User: The target is a START-like domain-containing protein from Flavobacteriales, and the binder is a nanobody. Both are numbered sequentially along the chains shown here.
Target sequence: MHTDKIKYELEFVIHASPQLLYQYISSPSGLSGWYADNVNVQGDIYTFIWDEAEEKAKLLRKKMDELVKFRWLHVEDDSYFEMRIVVDEITKDVSLIITDFADDEIEMQESKMLWNNQIAELKHVLGSI
Starting nanobody sequence: EVQLVESGGGLVQAGGFLRLSCELRGSTFSTAIMAWFRQAPGKEREFVAGMTAGGTAYEFVKGRFTISRDNAKSTVYLQMSSLKPEDTAIYFCARIRRRPPGPVREAADYWGRGTQVTVSS

Structure prediction before any mutation:
Amino acid sequence: MHTDKIKYELEFVIHASPQLLYQYISSPSGLSGWYADNVNVQGDIYTFIWDEAEEKAKLLRKKMDELVKFRWLHVEDDSYFEMRIVVDEITKDVSLIITDFADDEIEMQESKMLWNNQIAELKHVLGSI
Amino acid sequence: EVQLVESGGGLVQAGGFLRLSCELRGSTFSTAIMAWFRQAPGKEREFVAGMTAGGTAYEFVKGRFTISRDNAKSTVYLQMSSLKPEDTAIYFCARIRRRPPGPVREAADYWGRGTQVTVSS
Repeated sequence: MHTDKIKYELEFVIHASPQLLYQYISSPSGLSGWYADNVNVQGDIYTFIWDEAEEKAKLLRKKMDELVKFRWLHVEDDSYFEMRIVVDEITKDVSLIITDFADDEIEMQESKMLWNNQIAELKHVLGSI
Repeated sequence: EVQLVESGGGLVQAGGFLRLSCELRGSTFSTAIMAWFRQAPGKEREFVAGMTAGGTAYEFVKGRFTISRDNAKSTVYLQMSSLKPEDTAIYFCARIRRRPPGPVREAADYWGRGTQVTVSS
């Protein structure tokens, strides 16, 4: 089913190699450092845990050192969220591009706040290595 | 036990000012995402402003409401200016857990009891 949601992107410069960043966006141990309190994976199903809550997502696609793409199991349309790594050919800056969907402009701004907070944690964790 | 204690509500005339306060007790404030919501009679609770742990503000009442935090006092504030009758509502403080981006209301794990703001014309 096609989505009527608003698609949006965020871009963050990350001071890490593409390989290290990929580990943190794709693996249970990496994601547990910043995205959730704990992450379990069985097959293509990721279970993200925050305190007493959990959310399950299906891994739709992955490409080593480049991207991971997910859909929450409760989603009934073709919306998704994606984390993609790009490297600037000139500056060699590594960027993380977030693609996500929101029901309306208000929810989009709310989601951007939460993404900003989570990415700040990712930067902190990567900076302590 | 985690508690959110709001204060600063009251009756004010249109064009007036109020500052709401919310103290977080029983949990670490410096890493918390804090938010203000409001609920007018017969309406859904709506997100008004939020602040990340790092101090980045998200404000939805453009030019009139400002969110700030004081980590030393474990307190988040909502400075309300140029108040209008349509701002009349119960204002709630919430702590937002880390979780997938989406509606902030759904990420709230603790709520205050609310403080009434009434703006008369």
The structures and binding outcomes discussed here are all computed, and no measured affinity backs them up. The first trial makes R99->S in CDR3 of the nanobody. In the starting model, R99 packs against target W50 and forms a salt bridge with target E55. What happens when it becomes serine?

Reply: The change scores above the starting sequence, so R99->S is carried forward and becomes the parent sequence. This is surprising from the contacts alone, because the salt bridge to E55 and the packing on W50 both disappear. In their place, the backbone of S99 hydrogen-bonds to target Q118. One possible reason is that a charged arginine pays a price for giving up water at the interface, which a small serine avoids, but the contacts do not settle it.

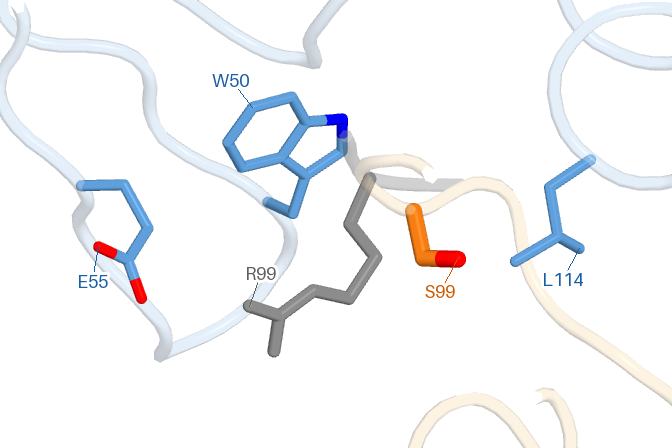
R99->S in close-up, with the old side chain in gray, the new one in orange and target residues W50, E55 and L114 in blue. Each close-up shows one of several predicted models, with close polar atoms joined by dashes; the text follows the consensus of the predictions, so the two can differ.

User: The second trial goes to CDR2 with G50->E. Glycine has no side chain, and here it only grazes target M113. Does a long, acidic side chain do more?

Reply: It makes more contacts of its own, yet the change is predicted to weaken binding, and the parent sequence stays as it was. E50 packs against M113 and hydrogen-bonds to target N117, but the whole pose shifts. Binder Y58 loses its packing on K112 and M113, and binder F47 loses E110. New contacts from I96, S99 and P100 do not make up the difference in the prediction. A likely reason is size: a bulky side chain where there was none can push its neighbours out of place.

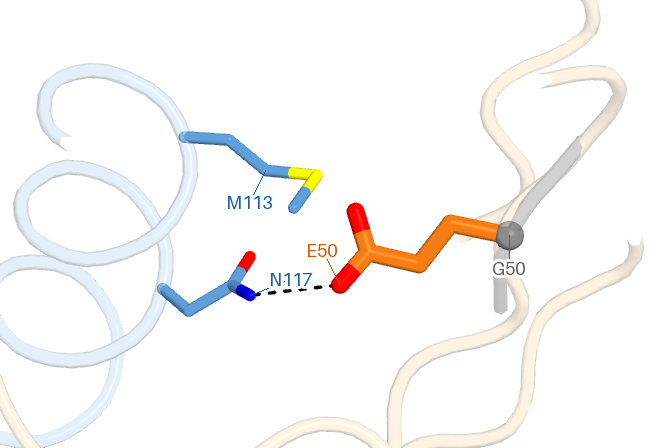
G50->E in close-up, with the old binder laid onto the new pose and target residues M113 and N117 drawn.

User: Next is E106->T, late in CDR3. E106 has no steady contact with the target. Is it free to change?

Reply: Apparently not, since the modelled interface deteriorates and E106 is kept. T106 does not touch the target either, so any effect must be indirect. Elsewhere, binder R98 loses a hydrogen bond to the backbone of target W34, and V104 loses its packing on L114, while Y58 gains N116 and P101 gains L114. These shifts are mixed, and they don't really explain the result.

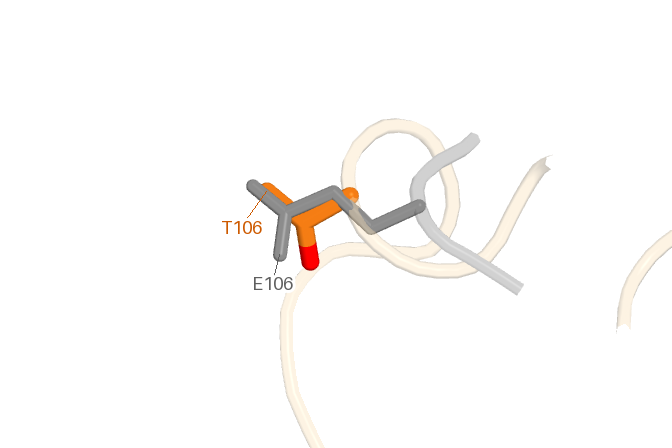
E106->T in close-up, where no target residue lies close enough to be drawn.

User: Now I33->T in CDR1. I33 is a greasy side chain packed on target N117. What does threonine do there?

Reply: It scores far above the parent sequence and is carried forward. T33 still packs on N117, now hydrogen-bonds to it as well, and also packs on M113. Around it, T52 gains packing on N116, and the backbone of R97 gains a hydrogen bond to N117. There are losses too: Y58 gives up its hydrogen bond to N116, and P101 leaves S111 and W115. The likely reason is polarity, because asparagine has a polar side chain that isoleucine cannot satisfy and threonine can.

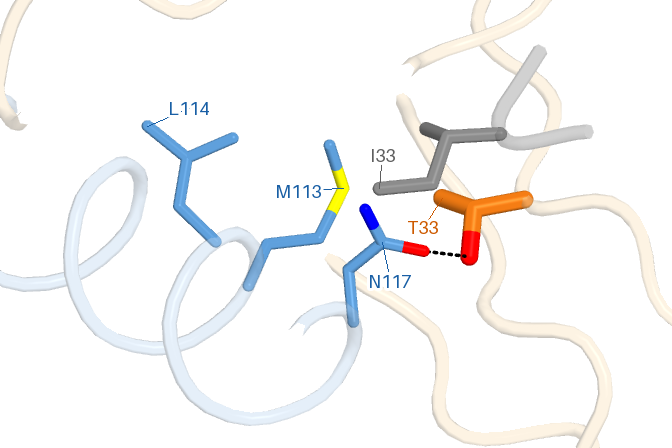
I33->T in close-up, with target residues M113, L114 and N117 drawn.

User: With T33 in place, the next trial is G54->D in CDR2. G54 makes no steady contact with the target. Can an aspartate add anything?

Reply: The change is expected to help, and D54 joins the parent sequence. Its direct contribution looks thin, as D54 comes only marginally close to target N116. The clearer difference is at its neighbour T52, which gains a hydrogen bond to N116. The acidic side chain may favour that arrangement indirectly, but the contacts are too sparse to be sure.

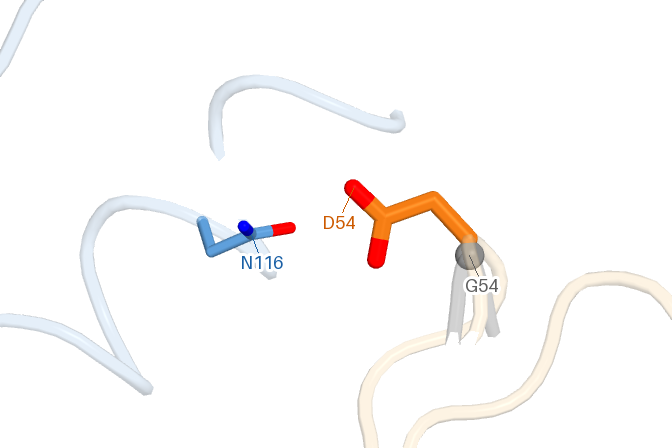
G54->D in close-up, with target residue N116 drawn.

User: Y58, also in CDR2, looks busier. It packs on target K112 and M113 and hydrogen-bonds to N116. What if it becomes arginine, Y58->R?

Reply: That change scores far below the parent sequence, so Y58 stays. R58 still lies against K112, but now two positive charges sit close together. The contacts with M113 and N116 are gone, the pose shifts, and T52 and R98 lose hydrogen bonds to N116 and to the backbone of W34. F37, E46 and F47 pick up new packing, without rescuing the prediction. Charge repulsion from K112 is the simplest explanation.

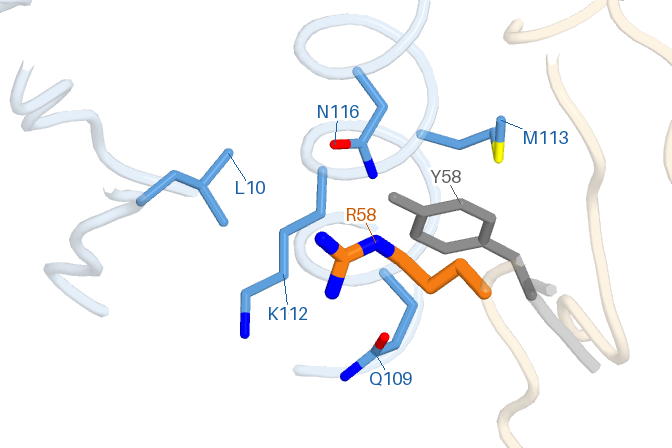
Y58->R in close-up, with target residues L10, Q109, K112, M113 and N116 drawn.

User: Then take the charge away and try Y58->V, small and greasy.

Reply: This one comes out level with the parent sequence, which is left unchanged. V58 keeps the packing on M113 but loses K112 and the hydrogen bond to N116. T33 also loses M113, and T52 loses its hydrogen bond to N116, while T56 gains packing on N116. Valine brings no charge to set against K112, which may be why it avoids the arginine's penalty.

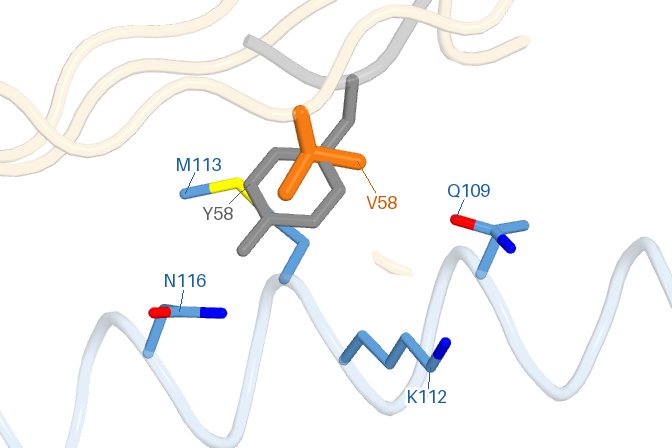
Y58->V in close-up, with target residues Q109, K112, M113 and N116 drawn.

User: What about a negative charge at the same position, Y58->D?

Reply: Again there is no real difference in the prediction, and the parent sequence keeps its tyrosine. D58 packs on M113 and holds the hydrogen bond to N116, though it gives up the packing on K112. T52 and R98 each lose a hydrogen bond, to N116 and to the backbone of W34, and T33 leaves M113. T52, T56 and I96 find new packing on A120, N116 and M113. An acidic side chain is at least not repelled by the nearby lysine, which fits its faring far better than arginine.

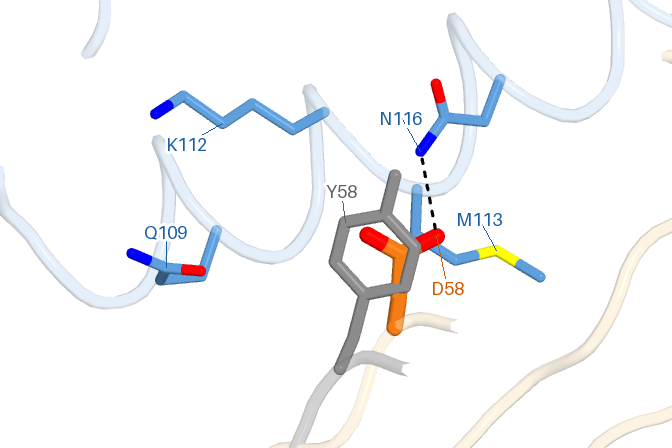
Y58->D in close-up, with target residues Q109, K112, M113 and N116 drawn.

User: And the smallest version so far, Y58->A?

Reply: Alanine is predicted to weaken binding, so it is not adopted. A58 still touches M113, but the packing on K112 and the hydrogen bond to N116 are lost. T33 and F47 both lose M113, and T52 loses its hydrogen bond to N116; R98 gains only some packing on target E121. Size is the plausible reason, since alanine offers less to pack with than valine, which holds level.

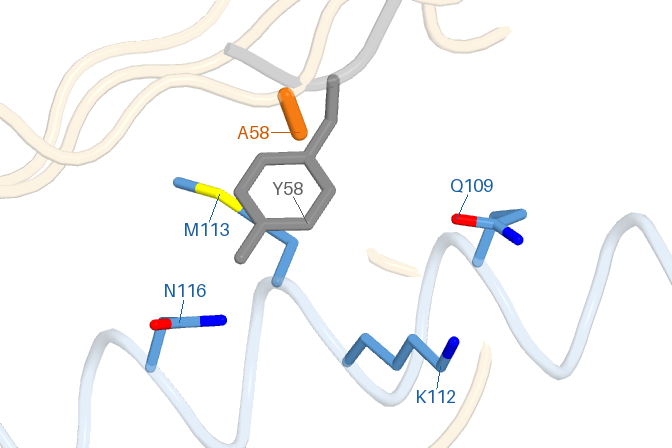
Y58->A in close-up, with target residues Q109, K112, M113 and N116 drawn.

User: Moving to CDR3, the trial is R97->M. R97 reaches target N117 through a backbone hydrogen bond, so does its side chain matter?

Reply: It seems to, because R97->M scores below the parent sequence and R97 is retained. The backbone hydrogen bond to N117 survives, as one would hope when only the side chain changes. P100 gains packing on A53, but S99 loses its backbone hydrogen bond to Q118. That loss may contribute, though the contacts do not show why removing the positive charge should cause it.

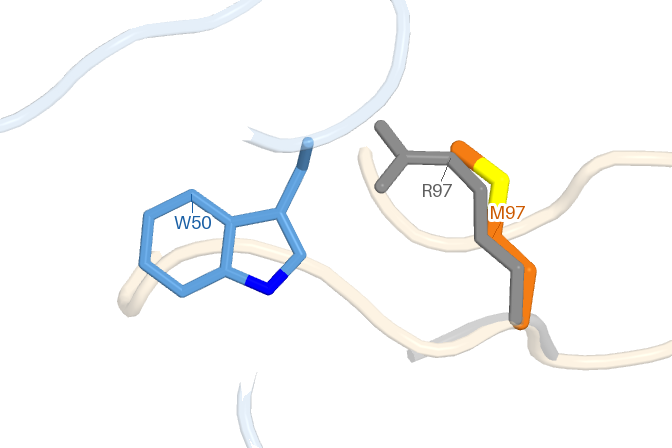
R97->M in close-up, with target residue W50 drawn.

User: Next, T33->I puts isoleucine back in CDR1, this time alongside D54. Does the earlier preference still hold?

Reply: It does, and strongly: the modelled interface deteriorates by a large margin, and T33 stays. I33 keeps its packing on N117 but loses the hydrogen bond there and the contact with M113. T52 loses both its packing and its hydrogen bond to N116, and Y58 loses K112. P100 and P101 gain packing on W72, S111 and W115, so extra greasy contact does not compensate in the prediction. The same reading applies as before, that a polar partner suits N117.

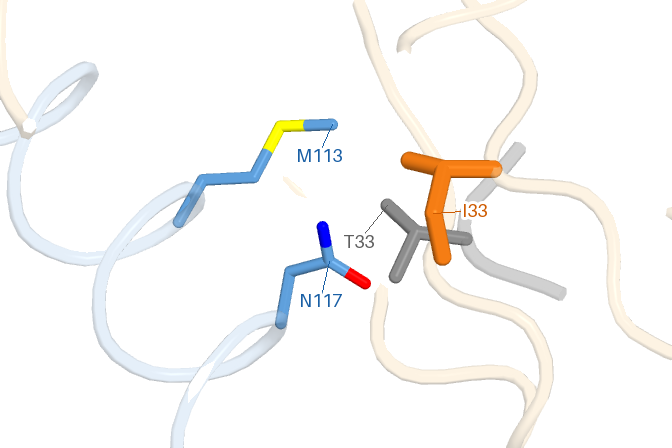
T33->I in close-up, with target residues M113 and N117 drawn.

User: R98 in CDR3 has the most contacts of all. It forms a salt bridge with target D37, hydrogen-bonds to the backbone of W34 and A36, and packs on W34, Y35, A36, W50 and Q118. Is R98->K enough to keep that?

Reply: Very nearly, as the change scores about the same as the parent sequence, which keeps its arginine. K98 preserves the salt bridge, all of the packing and the hydrogen bond to the backbone of A36. Only the one to the backbone of W34 is lost. Lysine is also long and positively charged, which probably explains why it is an even exchange.

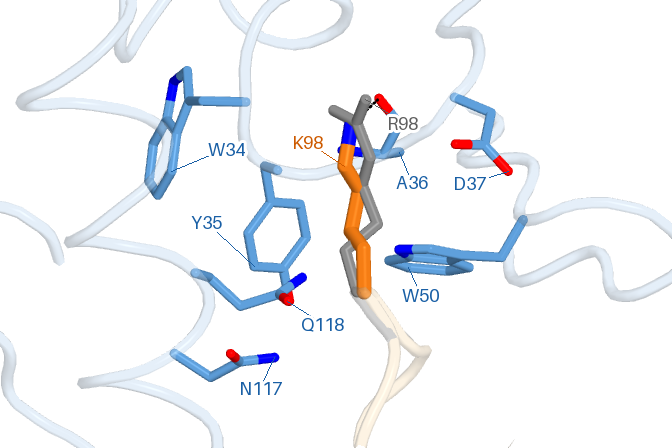
R98->K in close-up, with target residues W34, Y35, A36, D37, W50, N117 and Q118 drawn.

User: Further along CDR3, G102 barely reaches target L114. What does G102->R do?

Reply: It is expected to hurt badly, and G102 remains, even though R102 makes an impressive set of contacts. It packs on W50, W72, L114 and W115, forms a salt bridge with target D100, and hydrogen-bonds to Q118 and the backbone of L114. Meanwhile T33 loses its packing on N117, F60 loses Q109 and R98 loses A36. Bulk is the likely problem: a large side chain replacing none seems to disturb contacts that matter more.

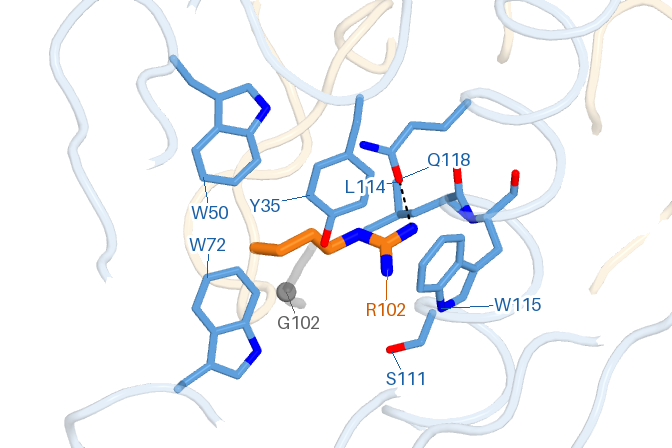
G102->R in close-up, with the old binder laid onto the new pose and target residues Y35, W50, W72, S111, L114, W115 and Q118 drawn.

User: Back to CDR2 for Y58->M, a long, flexible, uncharged side chain.

Reply: Methionine matches the parent sequence without beating it, so nothing changes. M58 keeps the packing on both K112 and M113 but cannot replace the hydrogen bond to N116. T33, T52 and F60 each lose a contact, with M113, N116 and I106, while R98 gains a hydrogen bond to the backbone of S32. The retained packing from an uncharged side chain of good size may be what keeps it level.

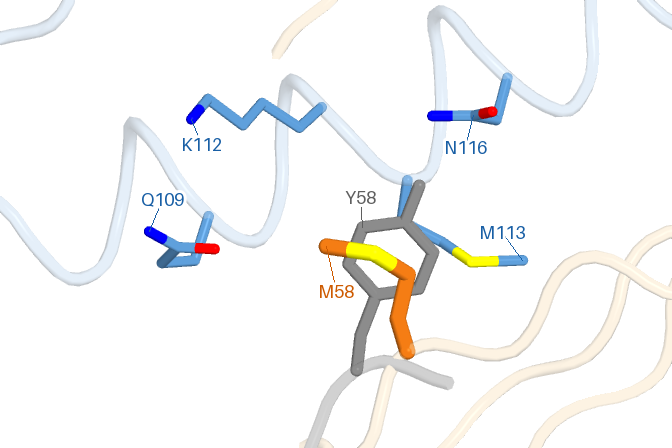
Y58->M in close-up, with target residues Q109, K112, M113 and N116 drawn.

User: And R98->Y, which swaps the positive charge for an aromatic ring near W34, Y35 and W50?

Reply: The ring is a poor substitute: the change scores far below the parent sequence, and R98 is kept. Y98 still packs on A36, W50 and Q118, but it loses the salt bridge with D37, both hydrogen bonds to the target backbone, and the packing on W34 and Y35. R97 and S99 lose backbone hydrogen bonds as well. Tyrosine carries no positive charge to pair with D37, which fits the contrast with lysine.

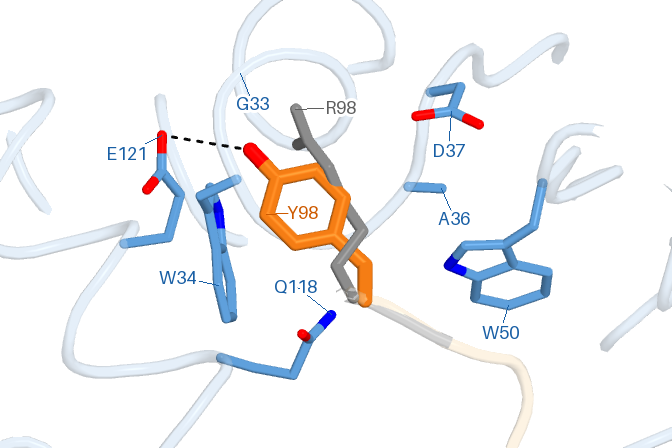
R98->Y in close-up, with target residues G33, W34, A36, D37, W50, Q118 and E121 drawn.

User: Which sequence is the overall best, then?

Reply: It is the parent sequence as it now stands, with R99->S/I33->T/G54->D relative to the start. It is predicted to bind far more strongly than the starting sequence.
Best nanobody sequence: EVQLVESGGGLVQAGGFLRLSCELRGSTFSTATMAWFRQAPGKEREFVAGMTADGTAYEFVKGRFTISRDNAKSTVYLQMSSLKPEDTAIYFCARIRRSPPGPVREAADYWGRGTQVTVSS

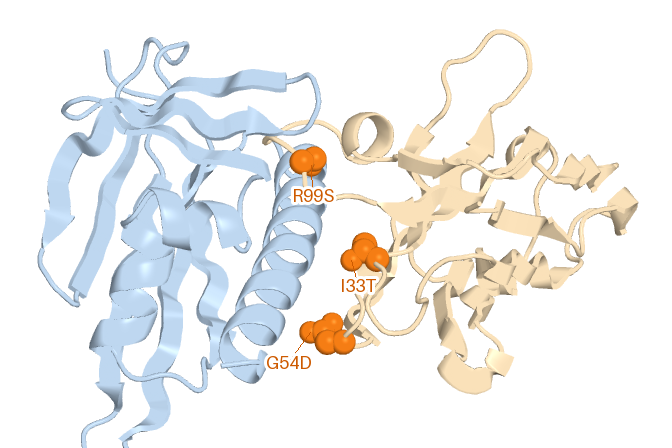
The whole final complex, with the target in pale blue, the binder in pale orange and the changed side chains S99, T33 and D54 as orange spheres.

User: So what does this target want from a binder?

Reply: The predictions favor a small, polar side chain at position 33, where threonine meets N117 and M113; isoleucine loses clearly in both directions of the swap. At 98 they favor a long, positively charged side chain facing D37, with arginine and lysine about equal and tyrosine far worse.

Position 58, beside K112, M113 and N116, is more forgiving. Tyrosine, methionine, valine and aspartate come out level, so neither an aromatic ring nor the hydrogen bond to N116 is essential there. Avoid a positive charge next to K112, and avoid shrinking to alanine.

Serine is preferred over arginine at 99, and aspartate over glycine at 54, though the contacts explain neither fully. Glycine is the safer choice at 50 and 102, where the one large, charged replacement tried at each gains contacts of its own but upsets others. R97 and E106 are also best left alone, for reasons that remain unclear.

F47, F60, P100, P101 and V104 also line the modelled interface, but no change was tried at them, so their importance is untested even in prediction. The broader lesson is that a new side chain should be judged by what it does to its neighbours as well as by the contacts it adds.